Student: What is the target?

Tutor: It is the C-terminal domain of a vertebrate protein from the M1 peptidase family, which includes leukotriene A4 hydrolase. The site is largely helical, with a hydrophobic patch bordered by acidic side chains. All structures and binding outcomes here are computed, not measured.

Student: The target sequence is: MQNYVTFHGCGKIVPDQLVLLLDLLLEEKTFCAKTLQCLKKTYTLQEQDAEVRHRWCELVIKHKYTPSYKDVETFLLQDQAMGVYLYGELMVNEDARQQELAHRCFAAVRDQMDVSCVKVVGEMLF

The starting nanobody is: QVKLQESGGGLVQPGESLTLSCAVSVRRSIIYIMGWYRQAPGKQREMVASISRGGNTEYLDSVKGRFTVSRDNTKNTVKLQMNSLKPEDTAIYYCNAGVLRRPSEDDYWGQGTQVTVSS

Structure prediction before any mutation:
């Protein structure tokens, strides 16, 4: 865990490298909360472009990192097209808090979503 | 990664039944669509049946009423019950699964299982 953060933690990193780094980190079975906190702070992940923020949300959801659930909520409310790809992830852990987040966000944005996406997300949530 | 394993193919006589099964091994993903495609020699691969996570099905017209697709969301398995088989159903049958995780992620395919209906 520490090696991934240290490997990319110094100097300049471009968005494509950050996407690649997060994809590699998503293959890890476990992360401690301290590593996730450091990763978010080092790269200001919540302010990156949509592809990076999507991977950050995947990490947050996968590891049940509750301090950054607001980043997931913000993403789902702001980017309905990319957000479609996170609702399944929120349901996979069978975690009441993640499920509630998914239902709340879906209810808030469903009228703005394409009809086919509403159907697919509804099938995942219900 | 996602792995698909088909089973249940074989050689049968016209009018007989077969059940195809596909187990999808996936880590931390919800499979939103599962289904079956087939490819006969010299023909294009065609969709035979699909089923969404909510149970909505689609069928190739020539198999409607004879084939039934079902899925078990807990086990991530999809089955194709093939009744009243005809020689024209002879093909390699491929399991297909779509994971709704990223826009660039292609569907996943099994290696195929042969179904042969003797003439």
């Amino acid at each position: 865990m520490q090696n991934y953060v240290t490997f990319h933690g110094c100097g300049k990193i471009v968005p494509d490298q950050l996407v690649l780094l997060l994809d590699l980190l998503l293959e890890e079975k476990t992360f401690c909360a301290k590593t996730l906190q450091c990763l978010k702070k080092t790269y200001t992940l919540q302010e990156q472009d949509a592809e990076v923020r999507h991977r950050w949300c995947e990490l947050v959801i996968k590891h049940k990192y509750t301090p950054s659930y607001k980043d997931v909520e913000t993403f789902l409310l702001q980017d309905q097209a990319m957000g479609v790809y996170l609702y399944g992830e929120l349901m996979v852990n069978e975690d009441a808090r993640q499920q509630e987040l998914a239902h709340r966000c879906f209810a808030a944005v469903r009228d703005q979503m394409d009809v086919s996406c509403v159907k697919v997300v509804g099938e995942m949530l219900f | 990664q996602v792995k698909l394993q088909e089973s249940g193919g074989g050689l049968v006589q016209p009018g007989e039944s077969l059940t195809l099964s596909c187990a999808v091994s996936v880590r931390r993903s919800i499979i939103y669509i599962m289904g079956w495609y087939r490819q006969a020699p010299g023909k294009q691969r065609e969709m035979v049946a699909s089923i969404s996570r909510g149970g909505n099905t689609e069928y190739l017209d020539s198999v409607k009423g004879r084939f039934t697709v079902s899925r078990d969301n807990t086990k991530n398995t999809v089955k194709l019950q093939m009744n009243s088989l005809k020689p024209e159903d002879t093909a390699i049958y491929y399991c297909n699964a779509g994971v709704l995780r990223r826009p660039s992620e292609d569907d996943y395919w099994g290696q195929g299982t042969q179904v042969t209906v003797s003439s």

Numbering is sequential along each chain, not by an antibody scheme. What does the binder change R27D in CDR1 do?

Tutor: It is predicted to be neutral, so the starting design remains the reference, our best so far. Arginine only grazes target K29, and aspartate finds no lasting partner.

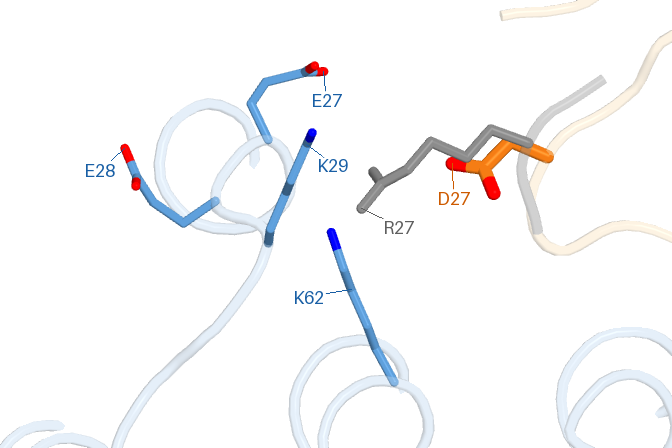
R27D near target E27, K29 and K62, with the old side chain gray, the new one orange and target residues blue. Dashes in these pictures mark polar contacts in a single prediction; only those that persist from model to model count as bonds in the text.

Student: What about G54I in CDR2?

Tutor: That is predicted to diminish binding. Glycine brushes target E123, while isoleucine reaches target F126. Despite that added contact, a branched hydrophobic side chain may fit this loop poorly.

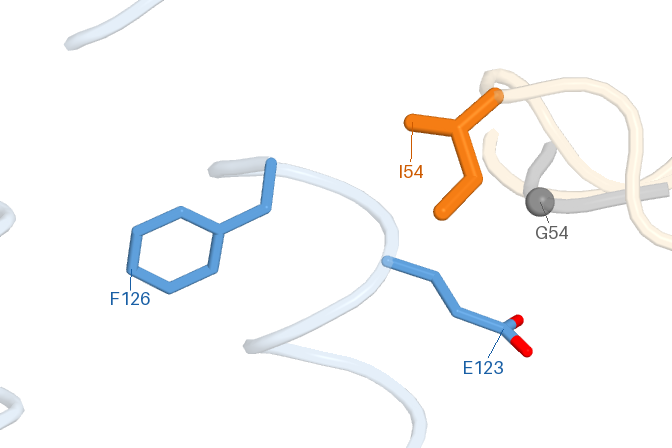
G54I beside target E123 and F126.

Student: And G54Q with N56S, also in CDR2?

Tutor: This mutant scores above the reference and replaces it. Glutamine lies against target E123 and F126 and hydrogen-bonds to E123 and the G122 backbone, while serine gives up asparagine's bond to E123. Glutamine's reach and polar tip plausibly help, though neither change is isolated.

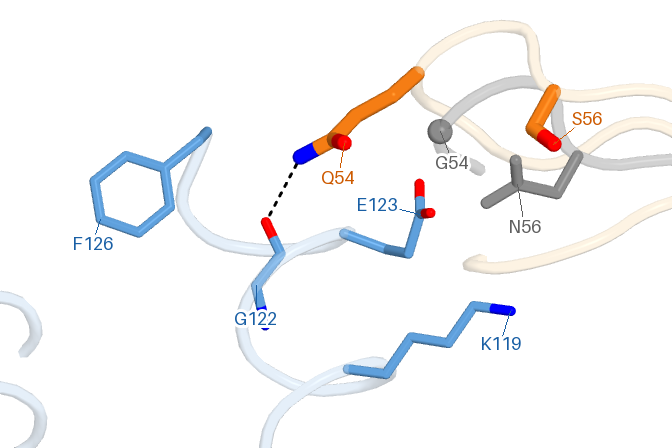
G54Q and N56S with target G122, E123 and F126.

Student: What does the neighboring change R53Y do?

Tutor: It is expected to enhance affinity and is carried forward. Arginine's contacts center on target E123. Tyrosine keeps a backbone hydrogen bond there and rests on target V92 and M124, while binder I30 gains target Y85 and E89. Covering hydrophobic surface seems to outweigh the polar contacts lost nearby.

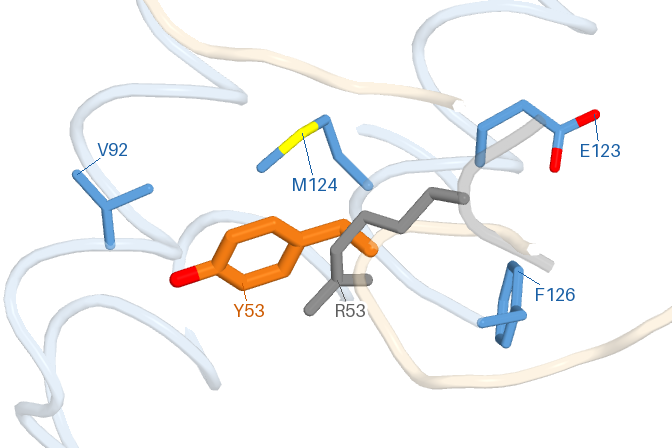
R53Y with target V92, E123 and M124.

Student: How do Y32Q in CDR1 and L100P in CDR3 fare?

Tutor: They are predicted to be severely damaging. In the reference, both residues cover target V120 and M124, with tyrosine also meeting E123. The mutant cannot be placed reliably, so lost hydrophobic cover or a proline-distorted loop are only possible causes.

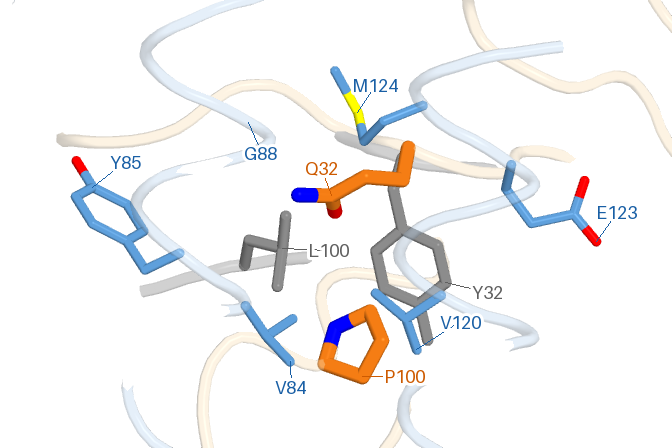
Y32Q and L100P laid onto the earlier design's pose, near target V120, E123 and M124.

Student: What happens with S52F in CDR2?

Tutor: It is computed to be unfavorable. Both side chains touch target E123, but with phenylalanine, binder I33 loses its contact there and binder Y53 its backbone hydrogen bond. The ring probably crowds its neighbors.

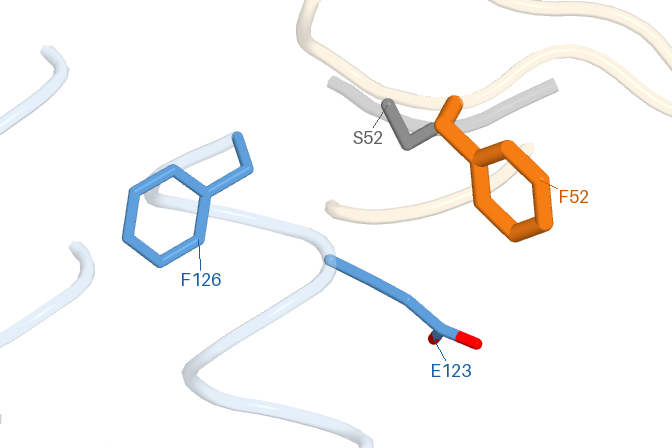
S52F near target E123 and F126.

Student: And S52A together with I33R in CDR1?

Tutor: The pair is predicted to be tolerated, leaving the reference in place. Both positions still touch target E123, and arginine adds a salt bridge to it, without a net gain.

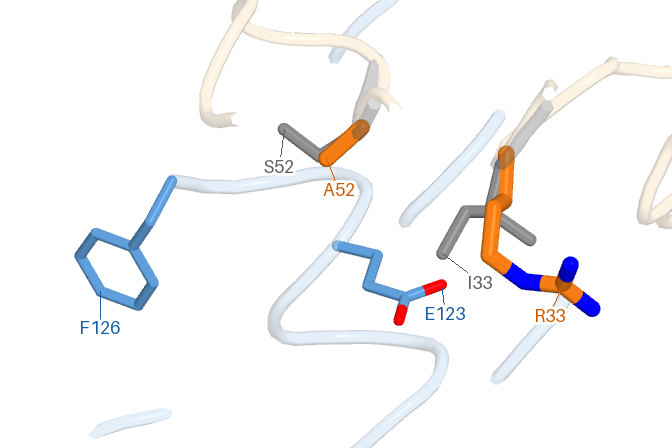
I33R and S52A near target E123 and F126.

Student: What about Y53R with Q54K?

Tutor: This mutant scores far below the reference. Arginine hydrogen-bonds to the target M124 backbone but loses tyrosine's packing against V92 and M124. Lysine trades glutamine's bond to the M124 backbone for one to F126. Losing the ring probably matters, given R53Y, but lysine may contribute.

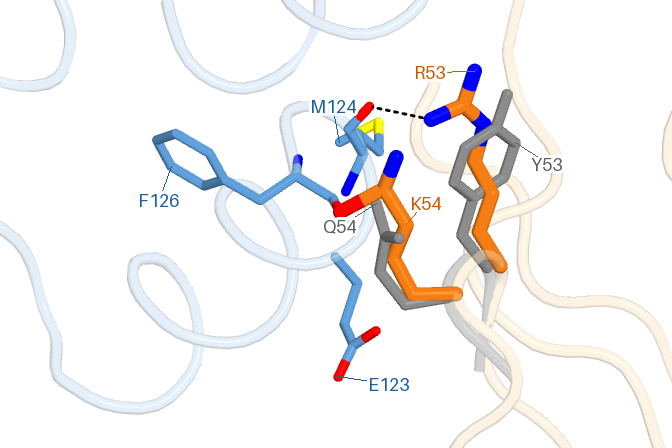
Y53R and Q54K near target E123, M124 and F126, with the old binder laid onto the new pose.

Student: What do I30W in CDR1, Y53A and Q54L do together?

Tutor: They are expected to reduce affinity sharply, and the mutant's placement is uncertain. In the reference, isoleucine nestles among target Y85, G88, E89, V92 and M124. Tryptophan may be too large there, but the tyrosine ring and glutamine's polar tip vanish too.

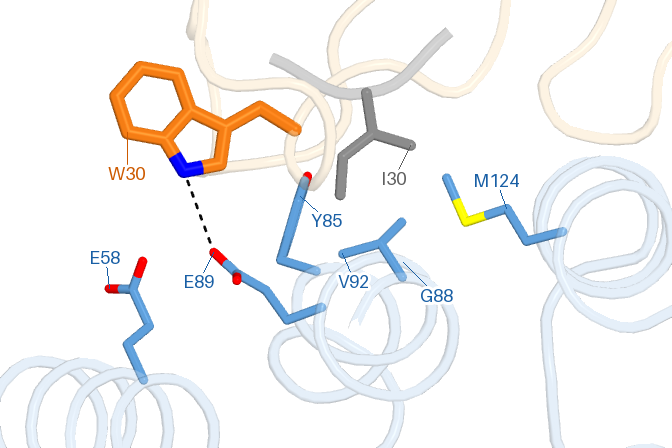
I30W with target Y85, G88, E89, V92 and M124.

Student: And S52A alone?

Tutor: It scores level with the reference, which stays. Alanine touches target E123 as serine does, so the hydroxyl seems dispensable.

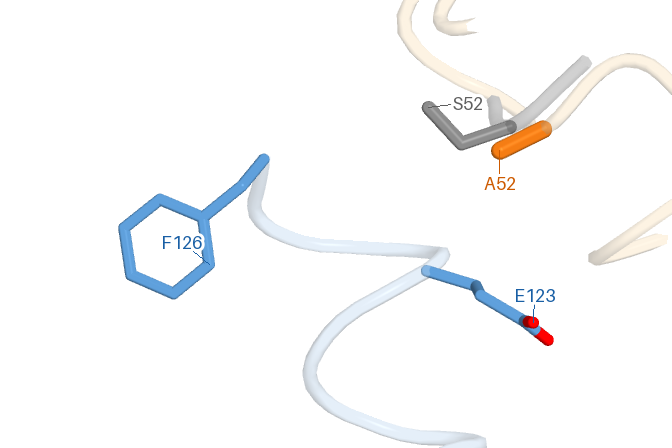
S52A beside target E123 and F126.

Student: What about the binder's E58D in CDR2 and E105L in CDR3?

Tutor: They are predicted to be neutral and are not kept. Neither acid at binder position 58 engages the target steadily, and leucine meets target V120 just as glutamate does.

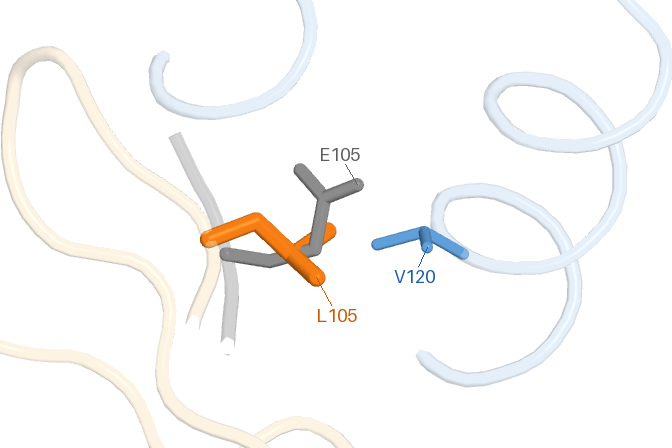
E105L beside target V120.

Student: How does I30H with Y32F fare?

Tutor: It is computed to be strongly unfavorable. Phenylalanine keeps tyrosine's partners, target V120, E123 and M124. Histidine gains a hydrogen bond to target E89 but loses Y85 and M124. That suggests position 30 needs aliphatic packing, although the missing tyrosine hydroxyl could also matter.

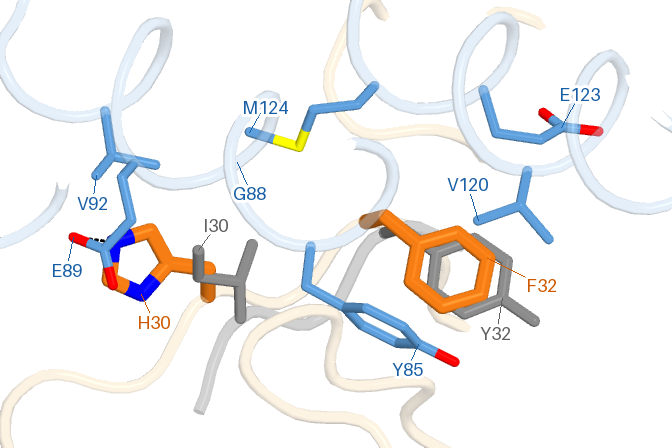
I30H and Y32F with target Y85, E89, V120 and M124.

Student: And Y53L?

Tutor: It is predicted to diminish binding. Leucine retains the contacts with target V92 and M124 and the backbone bond to E123, while binder L100 shifts from target V120 to V84. The contacts hardly explain the drop; perhaps a broad ring covers this surface more fully.

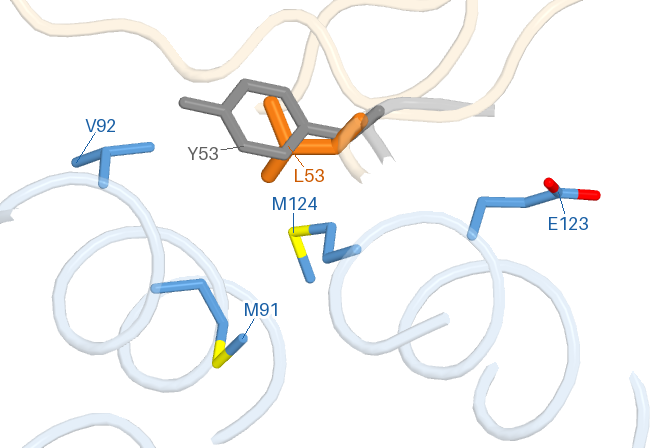
Y53L with target V92, E123 and M124.

Student: What does I33R do alongside G98Q and P103G in CDR3?

Tutor: The combination is predicted to be advantageous and becomes the reference. Arginine again adds a salt bridge to isoleucine's contact with target E123, and binder L100 gains target V84. Positions 98 and 103 have no steady contact before or after. Since I33R with S52A is neutral, altered CDR3 shape or flexibility may contribute, but no single change can take the credit.

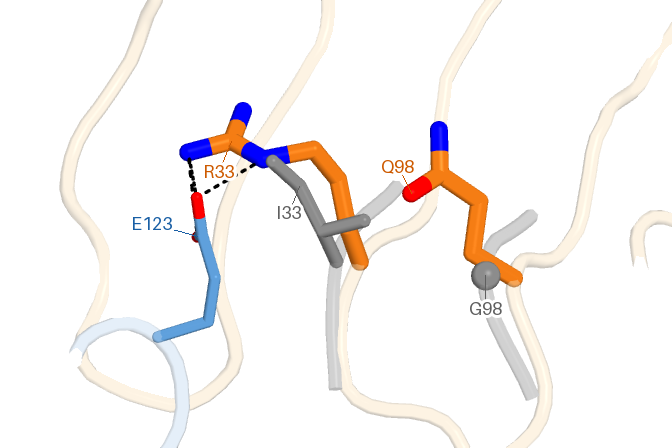
I33R and G98Q with target E123.

Student: What about S52A in this background?

Tutor: It is predicted to be tolerated, with no gain, so serine stays. Alanine only skims target E123, where serine sits more closely.

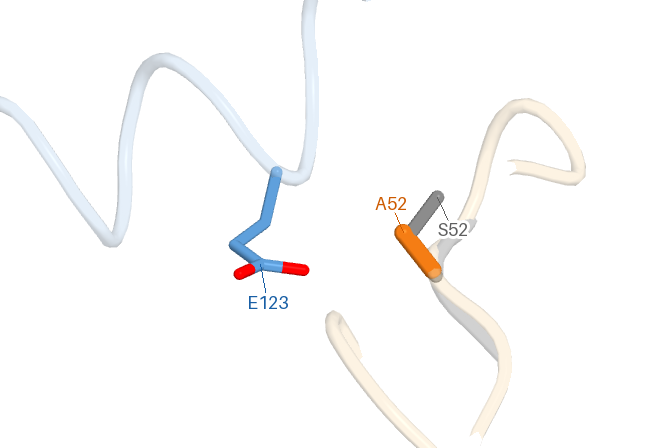
S52A next to target E123.

Student: And Y32M with the CDR3 changes R102L and E105A?

Tutor: They are predicted to be highly damaging. Binder R102 forms salt bridges with target D23 and E58 and lies against H54 and the like-charged R55; leucine keeps only H54. Methionine loses target E123, and alanine loses target V120. The missing salt bridges are a likely cause, though not an isolated one.

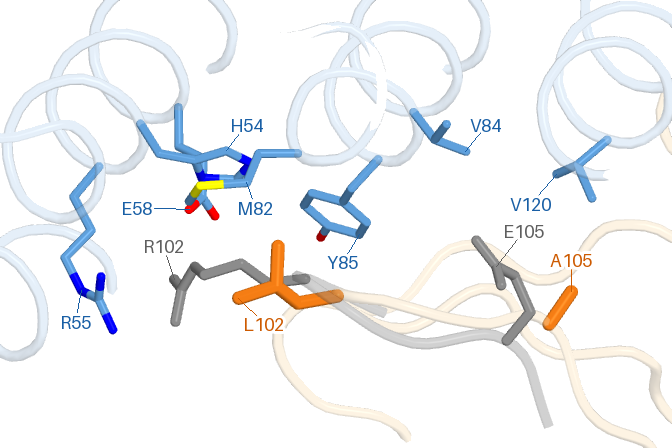
R102L and E105A with target H54, R55, E58 and V120.

Student: What about L100W with R102T?

Tutor: This mutant scores far below the reference. Tryptophan keeps target V84 and V120 but exchanges Y85 for S116 and C117. Threonine holds none of arginine's contacts, and binder I30 loses target E89 and V92. Both added bulk and lost charge may be responsible.

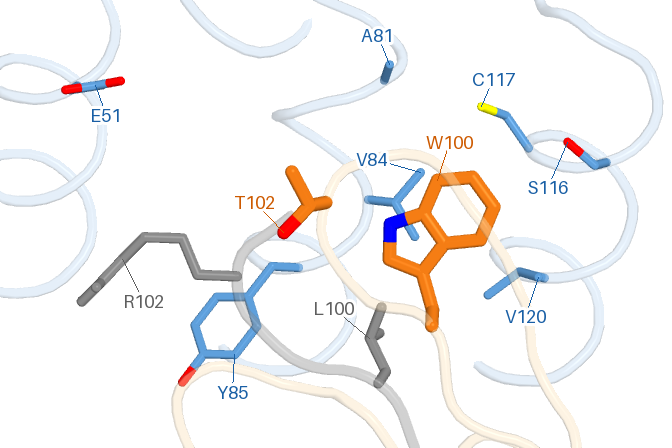
L100W and R102T with target V84, Y85, S116, C117 and V120.

Student: Which design is best overall?

Tutor: The one carrying I33R, R53Y, G54Q, N56S, G98Q and P103G. It scores far above the start, with a confidently predicted interface.

Its sequence is: QVKLQESGGGLVQPGESLTLSCAVSVRRSIIYRMGWYRQAPGKQREMVASISYQGSTEYLDSVKGRFTVSRDNTKNTVKLQMNSLKPEDTAIYYCNAQVLRRGSEDDYWGQGTQVTVSS

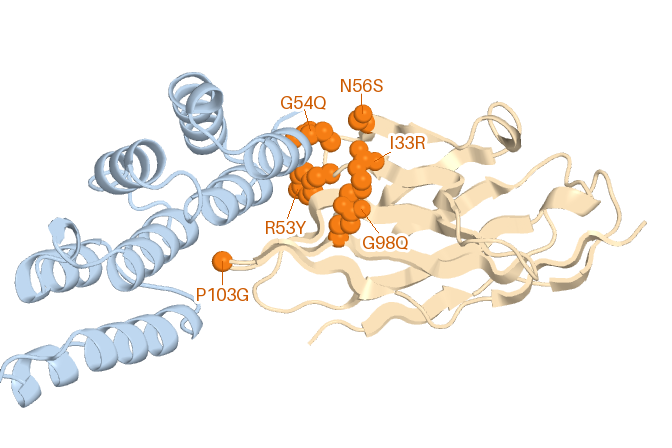
The final complex, with the target pale blue, the binder pale orange and side chains that differ from the start as orange spheres.

Student: So what does this target want from a binder?

Tutor: The predictions favor hydrophobic cover over target V84, Y85, V92, V120 and M124, supplied by the binder's aliphatic I30 and L100 and aromatic Y32 and Y53. The evidence is clearest at 53, where tyrosine scores above both arginine and leucine; support for the others comes from combined changes.

Around that patch, the favored design pairs binder R102 with target D23 and E58, binder R33 with target E123, and binder R28 with target E27. Binder Q54 offers a polar tip to the target backbone beside F126, and position 52 suits a small residue.

The predictions argue against bulk at 52, isoleucine at 54, and combinations that disturb I30, Y32, L100 or R102, even when they bring a new contact.